# Substitutions in a nanobody directed at NAD(P)H-dependent oxidoreductase subunit E

The target is NAD(P)H-dependent oxidoreductase subunit E from Brevundimonas sp.

Target sequence: MGRKDRPIERPGVQADPIYAAAVDRLKATLGIDRGMLLPWLHAVQAEFGYIDDRIVPVVADALNLSRADVHGVVTFYHDFRRQPA

Starting nanobody, numbered sequentially along the chain: DVQLVESGGGLVHPGGSLRLSCAASGRTFSRYLMGWFRQAPGKDREFVAAILPSSGIPYYADSVQGRFTISRDNDKNSVYLQMNSLKPEDTAVYYCAAKRVSDSENLEEGGKYWGRGTQVTVSS

Structure prediction before any mutation:
């Protein structure tokens, strides 16, 4: 019986690989300065057509911002779409 | 509820400067993302600038980047917009806006509050 016979399942959901890959590309093209959040969000919307709530934690982690701050900016600026068209 | 009162609008020549102020009522001002929007006649209201509640990191629309500076003073429950190098296309009613942000895993959308607006006119 191996030491892995009681894995601990973490509650919650890991980042979707598509969003993790997108964020990795944005790190390379836009950089990770917290002041770049708005360009990041525009780029996400240009690629996916909207800002999925699931990408918010990944963006927040990449930019060292809270999820609440990122969500606040997404919902504050009128032009961001949170649902697919 | 949060009440927002703008001031500092007026008439200025192109290339001039104005400073807008927005005083907020409320004891939780430090929880609010604050910002400015503007609306020119016949156009949709557009984003101008925002400033994060805790970190104070500012964000700007491309059209004002480098000319406008947003700042906040949590002790005075106020947010400011310094507008330099003003152009006729900056002519609009400027609205202060506030949105409460949650710091929990529930990214519940809070309401957005608006001031009544202050007129800025940039004209020869």
């Amino acid at each position: 019986m191996g030491r892995k016979d009681r894995p601990i399942e973490r509650p919650g959901v890991q980042a979707d690989p598509i969003y993790a890959a997108a964020v990795d590309r944005l790190k390379a093209t836009l950089g990770i300065d917290r002041g770049m959040l708005l360009p990041w969000l525009h780029a996400v919307q240009a690629e996916f057509g909207y800002i999925d709530d699931r990408i918010v934690p990944v963006v927040a982690d990449a930019l060292n911002l809270s999820r609440a701050d990122v969500h606040g900016v997404v919902t504050f600026y009128h032009d961001f779409r949170r649902q697919p068209a | 509820d949060v009440q927002l009162v703008e001031s500092g609008g007026g008439l200025v020549h192109p290339g001039g400067s104005l400073r807008l102020s927005c005083a907020a009522s409320g004891r939780t001002f430090s929880r609010y993302l604050m910002g400015w929007f503007r609306q020119a006649p016949g156009k949709d209201r557009e984003f101008v600038a925002a400033i994060l509640p805790s970190s104070g990191i500012p964000y700007y629309a491309d059209s004002v980047q480098g000319r406008f500076t947003i700042s906040r003073d949590n002790d005075k429950n106020s947010v400011y917009l310094q507008m330099n190098s003003l152009k006729p296309e900056d002519t609009a009613v400027y609205y202060c806006a506030a949105k409460r942000v949650s710091d929990s895993e529930n990214l519940e959308e809070g309401g957005k509050y608006w001031g009544r607006g202050t007129q800025v006119t940039v004209s020869s």

All structures and binding outcomes described here are predicted, and none has been measured.

## Round 1: Proline in place of Lys112

Lys112, in the binder's CDR3 loop, rests against target Phe76 and hydrogen-bonds to its backbone and to target His78. With proline here, predicted binding is essentially unchanged, and the starting design remains the current lead. Proline makes no lasting target contact, which suggests that the lysine's hydrogen bonds are dispensable.

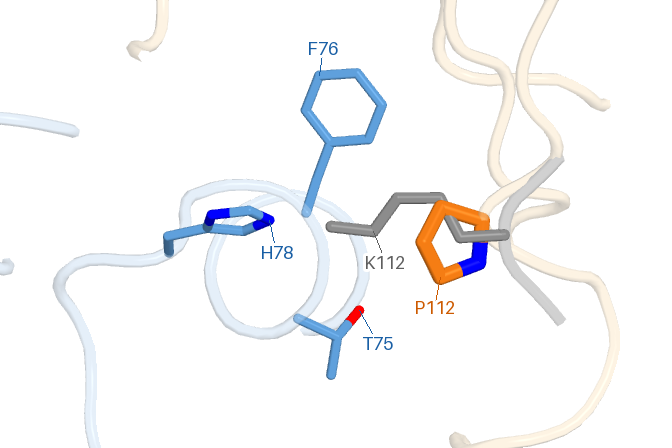
Proline (orange) in place of Lys112 (gray), with target Thr75, Phe76 and His78 in blue. The close-ups each come from a single predicted structure, whose polar contacts are dashed; the discussion ignores those that don't recur across predictions.

## Round 2: Leucine in place of Gly35

The binder's Gly35, in CDR1, only grazes target Phe76. Leucine in its place is predicted to destabilize the complex severely. No reliable bound arrangement emerges, possibly because the side chain takes up room needed by the target's aromatic ring.

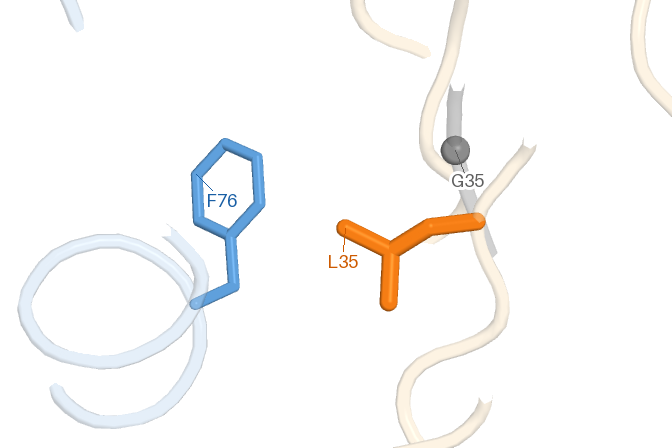
Leucine in place of binder Gly35, with target Phe76.

## Round 3: Proline in place of Tyr59

Tyr59, in the binder's CDR2, hydrogen-bonds to the backbone of target Arg34 and lies against target Gly35, Leu37, Leu38 and Val73. Proline reduces predicted binding. The variant cannot be placed with confidence, and losing the ring that covers this largely nonpolar patch is a plausible cause.

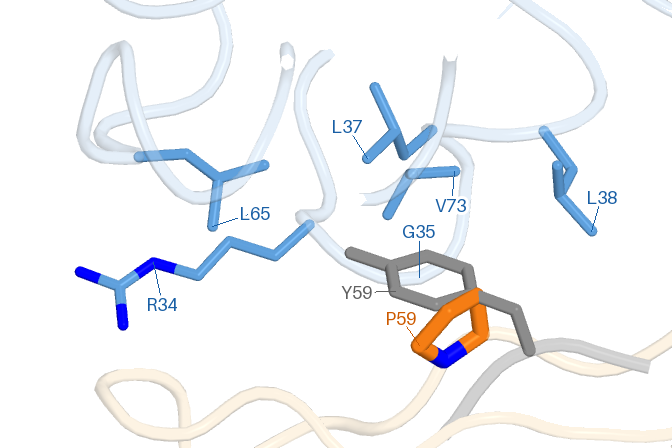
Proline in place of Tyr59, with target Arg34, Leu37, Leu38 and Val73.

## Round 4: Arginine in place of Lys99

Binder Lys99, in CDR3, lies along target Thr75 and Phe76. Arginine leaves predicted binding about the same and is not kept. It preserves the charge and these contacts, while an added hydrogen bond to Thr75 brings no evident benefit.

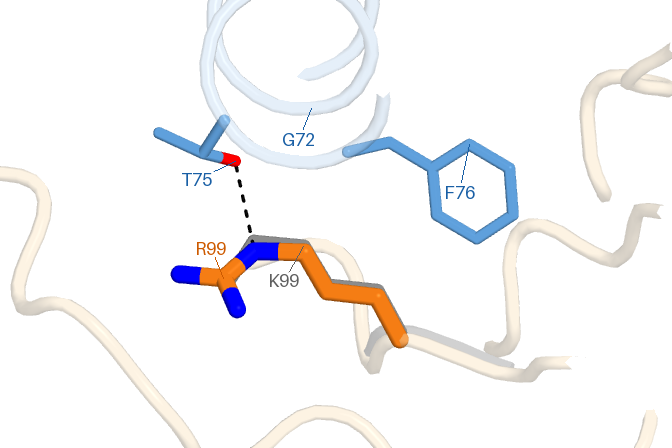
Arginine in place of Lys99, with target Gly72, Thr75 and Phe76.

## Round 5: Proline in place of Ala98

Ala98, in the binder's CDR3, makes marginal contact with target Phe76. The proline variant is much less likely to bind, by the model. Its position on the target is uncertain. Proline lacks a backbone amide hydrogen and may distort the strand leading into the loop.

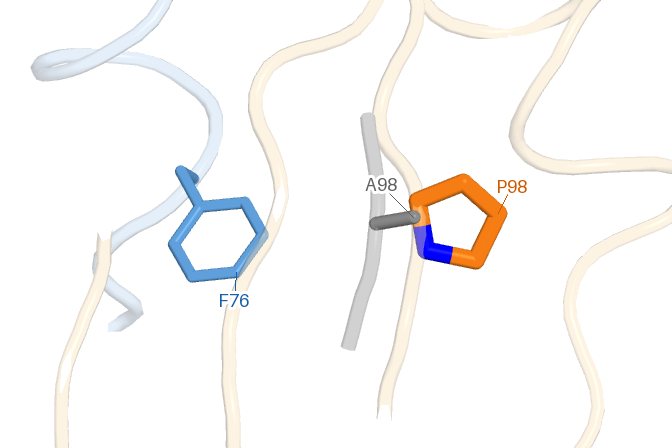
Proline in place of Ala98, with target Phe76.

## Round 6: Alanine in place of Gly35

Alanine adds just a methyl group where binder Gly35 skims target Phe76. Predicted binding is greatly reduced. No convincing complex forms in the model, suggesting that even the smallest addition crowds this site or disturbs the local fold.

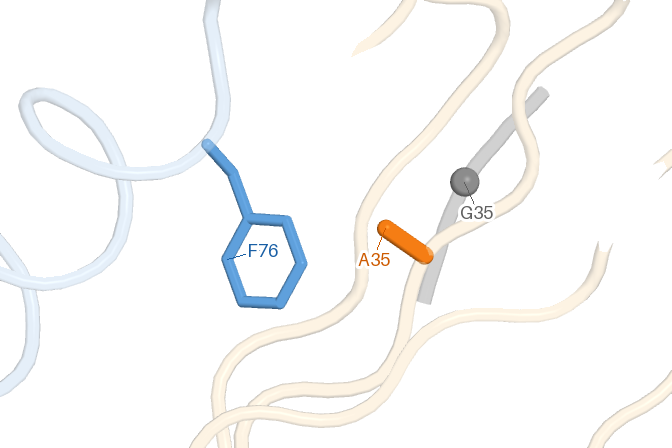
Alanine in place of binder Gly35, with target Phe76.

## Round 7: Serine in place of Gly35, aspartate in place of Glu109

Binder Gly35 borders target Phe76, while Glu109 in CDR3 forms a salt bridge with target Arg82. Together, the substitutions are predicted to destabilize the complex strongly. The new contacts cannot be assigned. The shorter aspartate may strain the salt bridge, but earlier rounds suggest that losing the glycine could suffice.

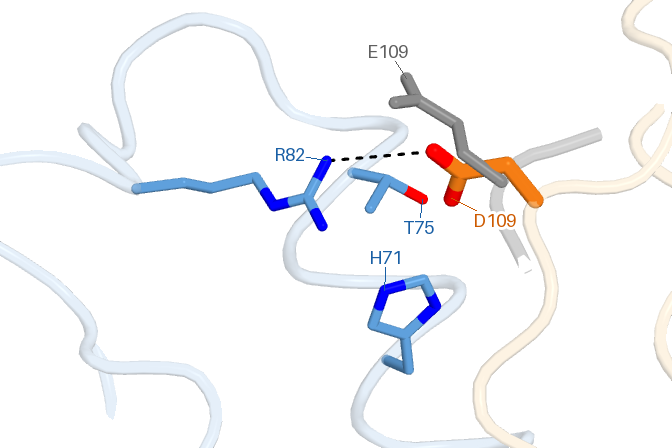
Aspartate in place of Glu109, with target His71, Thr75 and Arg82.

## Round 8: Alanine in place of Met34, valine in place of Gly35

Both of these binder CDR1 residues touch target Phe76 only lightly. The model makes the double variant far less likely to bind. It finds no dependable placement. Valine may crowd Phe76 and alanine may leave a gap in the nanobody's core, but their effects cannot be separated.

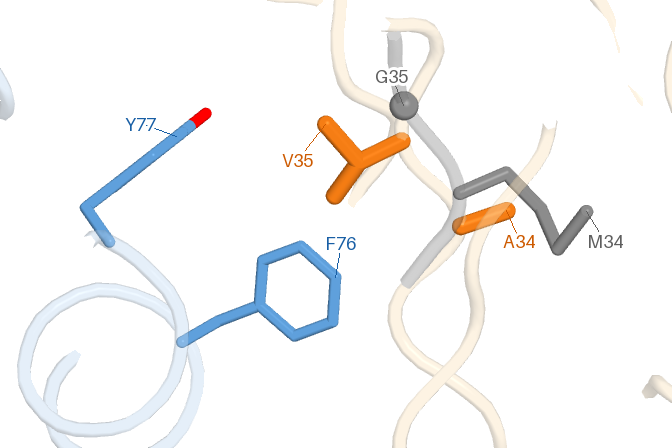
Alanine and valine in place of binder Met34 and Gly35, with target Phe76 and Tyr77.

## Round 9: Valine in place of Tyr59

This substitution removes the binder ring that spans target Gly35, Leu37, Leu38 and Val73, along with its hydrogen bond to the Arg34 backbone. Predicted binding is reduced. The bound geometry is unresolved; valine is nonpolar, but it has no hydroxyl and probably lacks the necessary reach.

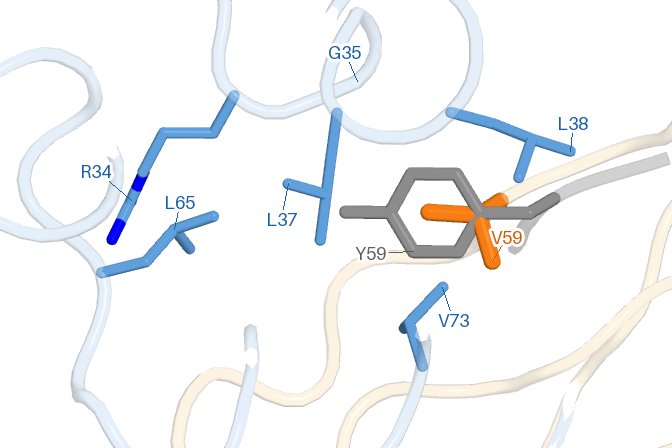
Valine in place of Tyr59, with target Arg34, Leu37, Leu38 and Val73.

## Round 10: Asparagine in place of Ser30, methionine in place of Lys112

Binder Ser30, in CDR1, has no persistent target contact, whereas Lys112 engages target Phe76 and His78. The pair is predicted to stabilize the complex, and this variant becomes the current lead. Asn30 likewise makes no regular contact, and Met112 rests on Phe76 without the lysine's hydrogen bonds. An uncharged, flexible chain may suit the aromatic ring better, although neither substitution is tested alone.

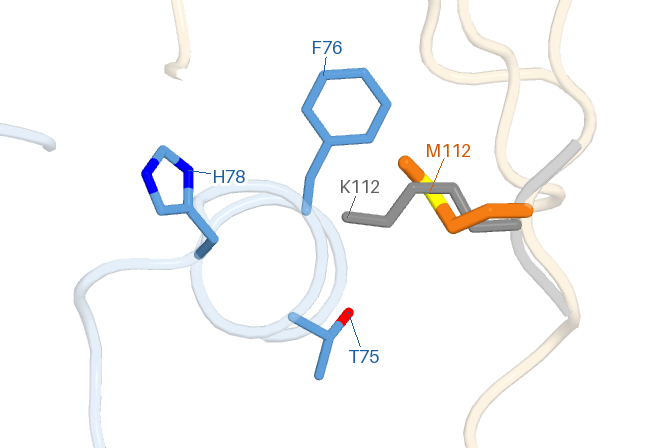
Methionine in place of Lys112, with target Thr75, Phe76 and His78.

## Round 11: Methionine in place of Lys99

Methionine removes the charge from the binder side chain lying along target Thr75 and Phe76. Predicted binding is reduced relative to the current lead. Met99 keeps those contacts and adds target Gly72, so lost packing does not explain the result. Since arginine is tolerated, positive charge may matter here.

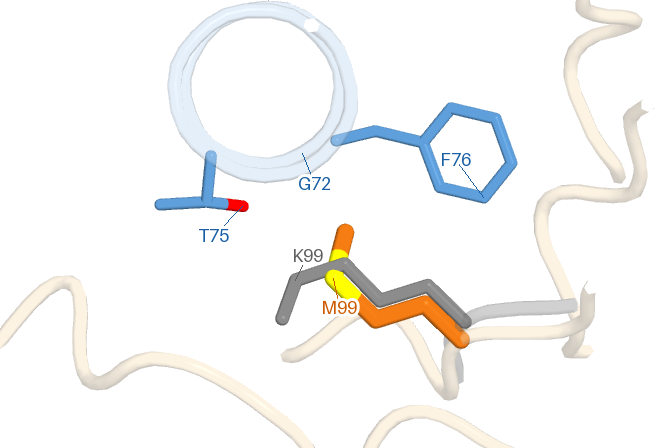
Methionine in place of Lys99, with target Gly72, Thr75 and Phe76.

## Round 12: Leucine in place of Val101

In the current lead, Val101 of CDR3 sits against Ala68 on a target helix. Leucine improves predicted binding and is carried forward alongside Asn30 and Met112. It touches the same alanine, and its longer nonpolar side chain may fit more closely over that small residue.

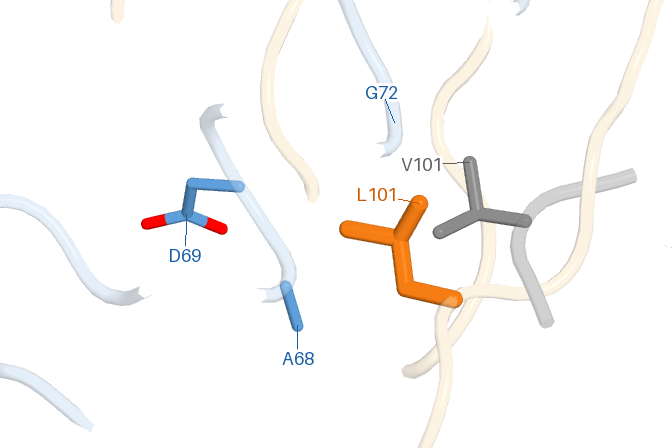
Leucine in place of Val101, with target Ala68, Asp69 and Gly72.

## Round 13: Lysine in place of Ile57, valine in place of Tyr59

In the binder's CDR2, Ile57 leans on target Arg34, while Tyr59 bonds to that residue's backbone and covers the adjacent nonpolar patch. The combination is predicted to destabilize the complex greatly. No trustworthy arrangement results. Valine is already unfavorable alone, and lysine may add repulsion from Arg34.

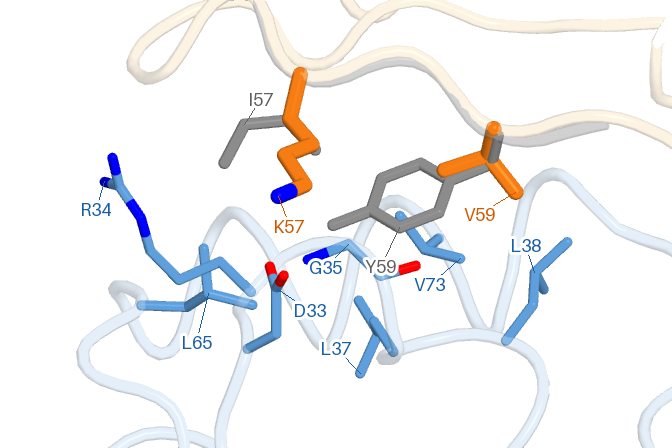
Lysine and valine in place of Ile57 and Tyr59, overlaid on the earlier design's pose, with target Arg34, Leu37, Leu38 and Val73.

## Round 14: Lysine in place of Leu52

Binder Leu52, in CDR2, rests against target Asp69. With lysine, the nanobody is much less likely to bind, by the model. Although the opposite charges could in principle pair, no well-defined complex appears. The site may need leucine's nonpolar bulk more than a partner for the aspartate.

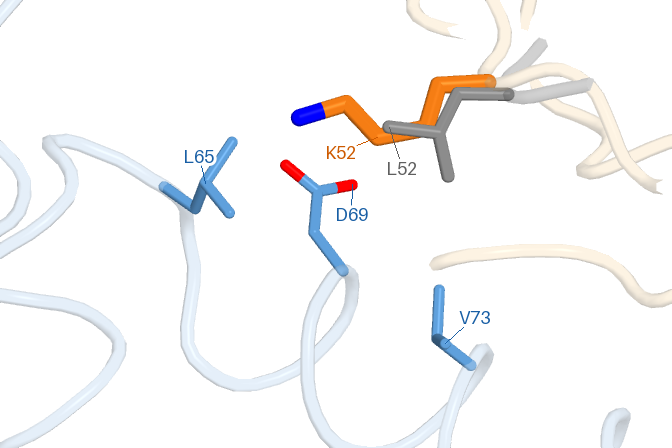
Lysine in place of Leu52, with target Leu65, Asp69 and Val73.

## Round 15: Alanine in place of Gly35, asparagine in place of Ser54

Binder Gly35 brushes target Phe76, and Ser54 in CDR2 has no consistent target contact. Predicted binding is sharply reduced. Asn54 gains no contact, while Ala35 now presses on Phe76. Binder Phe47 and Ala50 lose their contact with that ring, and binder Tyr59 loses target Val73. The methyl group plausibly displaces Phe76 from its pocket, consistent with the result for alanine alone.

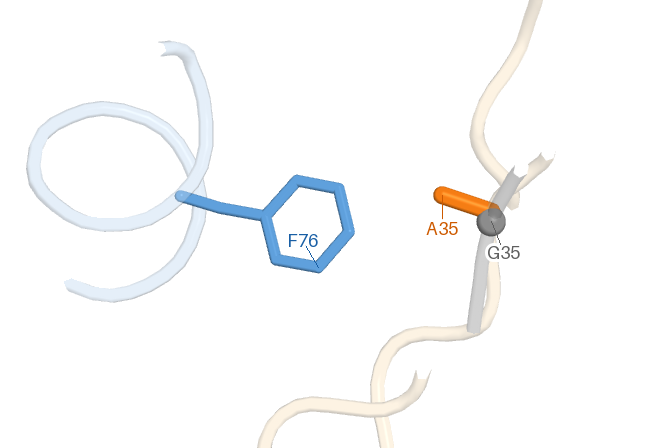
Alanine in place of binder Gly35, with target Phe76.

## Round 16: Aspartate in place of Glu105, isoleucine in place of Leu107

In the binder's CDR3, Glu105 forms a salt bridge with target Arg67, and Leu107 contacts target Arg67 and His71. Predicted binding is about unchanged, so the current lead stands. Asp105 scarcely reaches Arg67 and Ile107 retains only His71, while binder Lys99 gains a hydrogen bond to target Thr75. The Arg67 contacts may contribute little, or their loss may be offset.

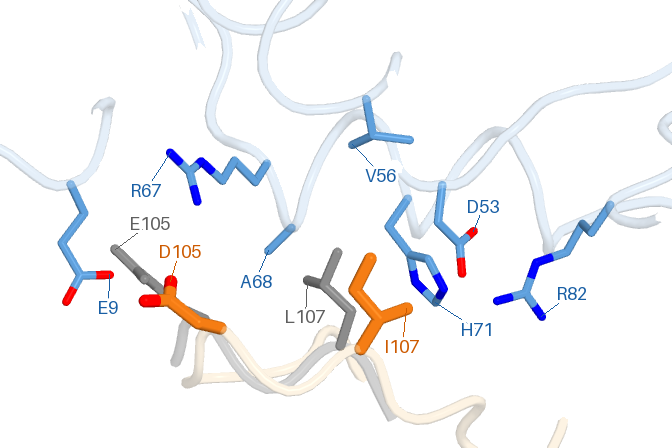
Aspartate and isoleucine in place of Glu105 and Leu107, with target Arg67, Ala68 and His71.

## Round 17: Alanine in place of Leu52, arginine in place of Ala98

Binder Leu52 meets target Asp69, and binder Ala98 lies at the edge of target Phe76. These substitutions are predicted to destabilize the complex severely. The interface is too uncertain to describe. Alanine could leave a cavity, and arginine could crowd the base of CDR3; either or both may be responsible.

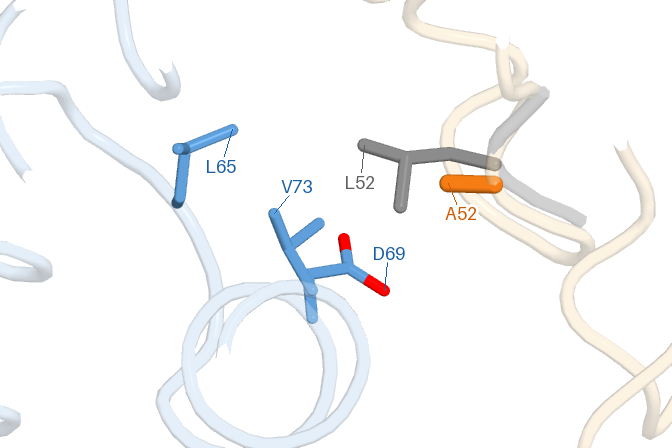
Alanine in place of Leu52, with target Leu65, Asp69 and Val73.

## Round 18: Glutamate in place of Leu52

Glutamate replaces the binder leucine that lies against target Asp69. Predicted binding is greatly reduced. Glu52 still touches Asp69, bringing negative charges together, and binder Tyr59 loses its hydrogen bond to the target Arg34 backbone. Repulsion probably contributes, but the lysine result suggests that either charge is costly here.

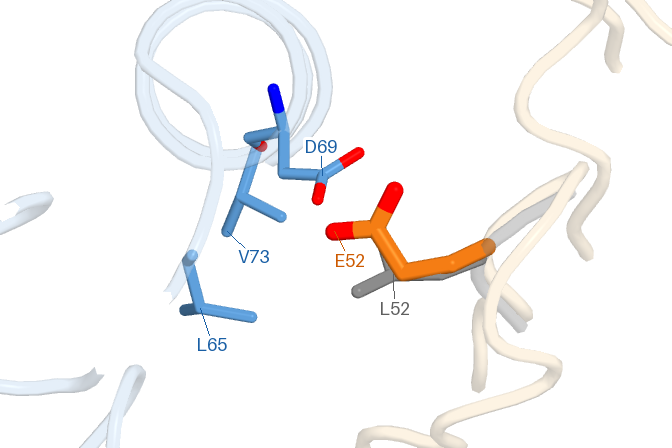
Glutamate in place of Leu52, with target Leu65, Asp69 and Val73.

## The final design and what the predictions favor

The best design comes from round 12, with asparagine in place of Ser30, leucine in place of Val101 and methionine in place of Lys112. By the model, it is far more likely to bind than the starting nanobody, although its interface is predicted with only moderate confidence.

Final sequence: DVQLVESGGGLVHPGGSLRLSCAASGRTFNRYLMGWFRQAPGKDREFVAAILPSSGIPYYADSVQGRFTISRDNDKNSVYLQMNSLKPEDTAVYYCAAKRLSDSENLEEGGMYWGRGTQVTVSS

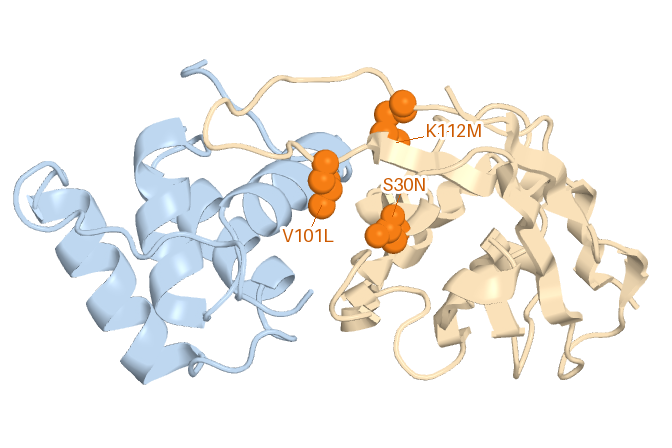
The final complex, with the target pale blue, the binder pale orange and the substituted side chains as orange spheres.

The predictions favor a largely nonpolar pocket around target Phe76, lined by binder Leu33, Phe37, Phe47, Ala50, Ala97, Lys99 and Met112. Glycine at binder position 35 appears to keep that pocket open. In CDR2, they favor Tyr59, whose ring covers a nonpolar patch while it hydrogen-bonds to the target backbone, and an uncharged leucine at position 52.

In CDR3, the preferences are for lysine or arginine at 99, leucine over valine at 101, and methionine at 112, the last tested only together with Asn30. Binder Glu105 and Glu109 pair with target Arg67 and Arg82, respectively, though neither salt bridge is shown to be essential. The predictions argue against adding a side chain at binder position 35, a charge at 52, a small replacement for Tyr59, proline at 98 or methionine at 99.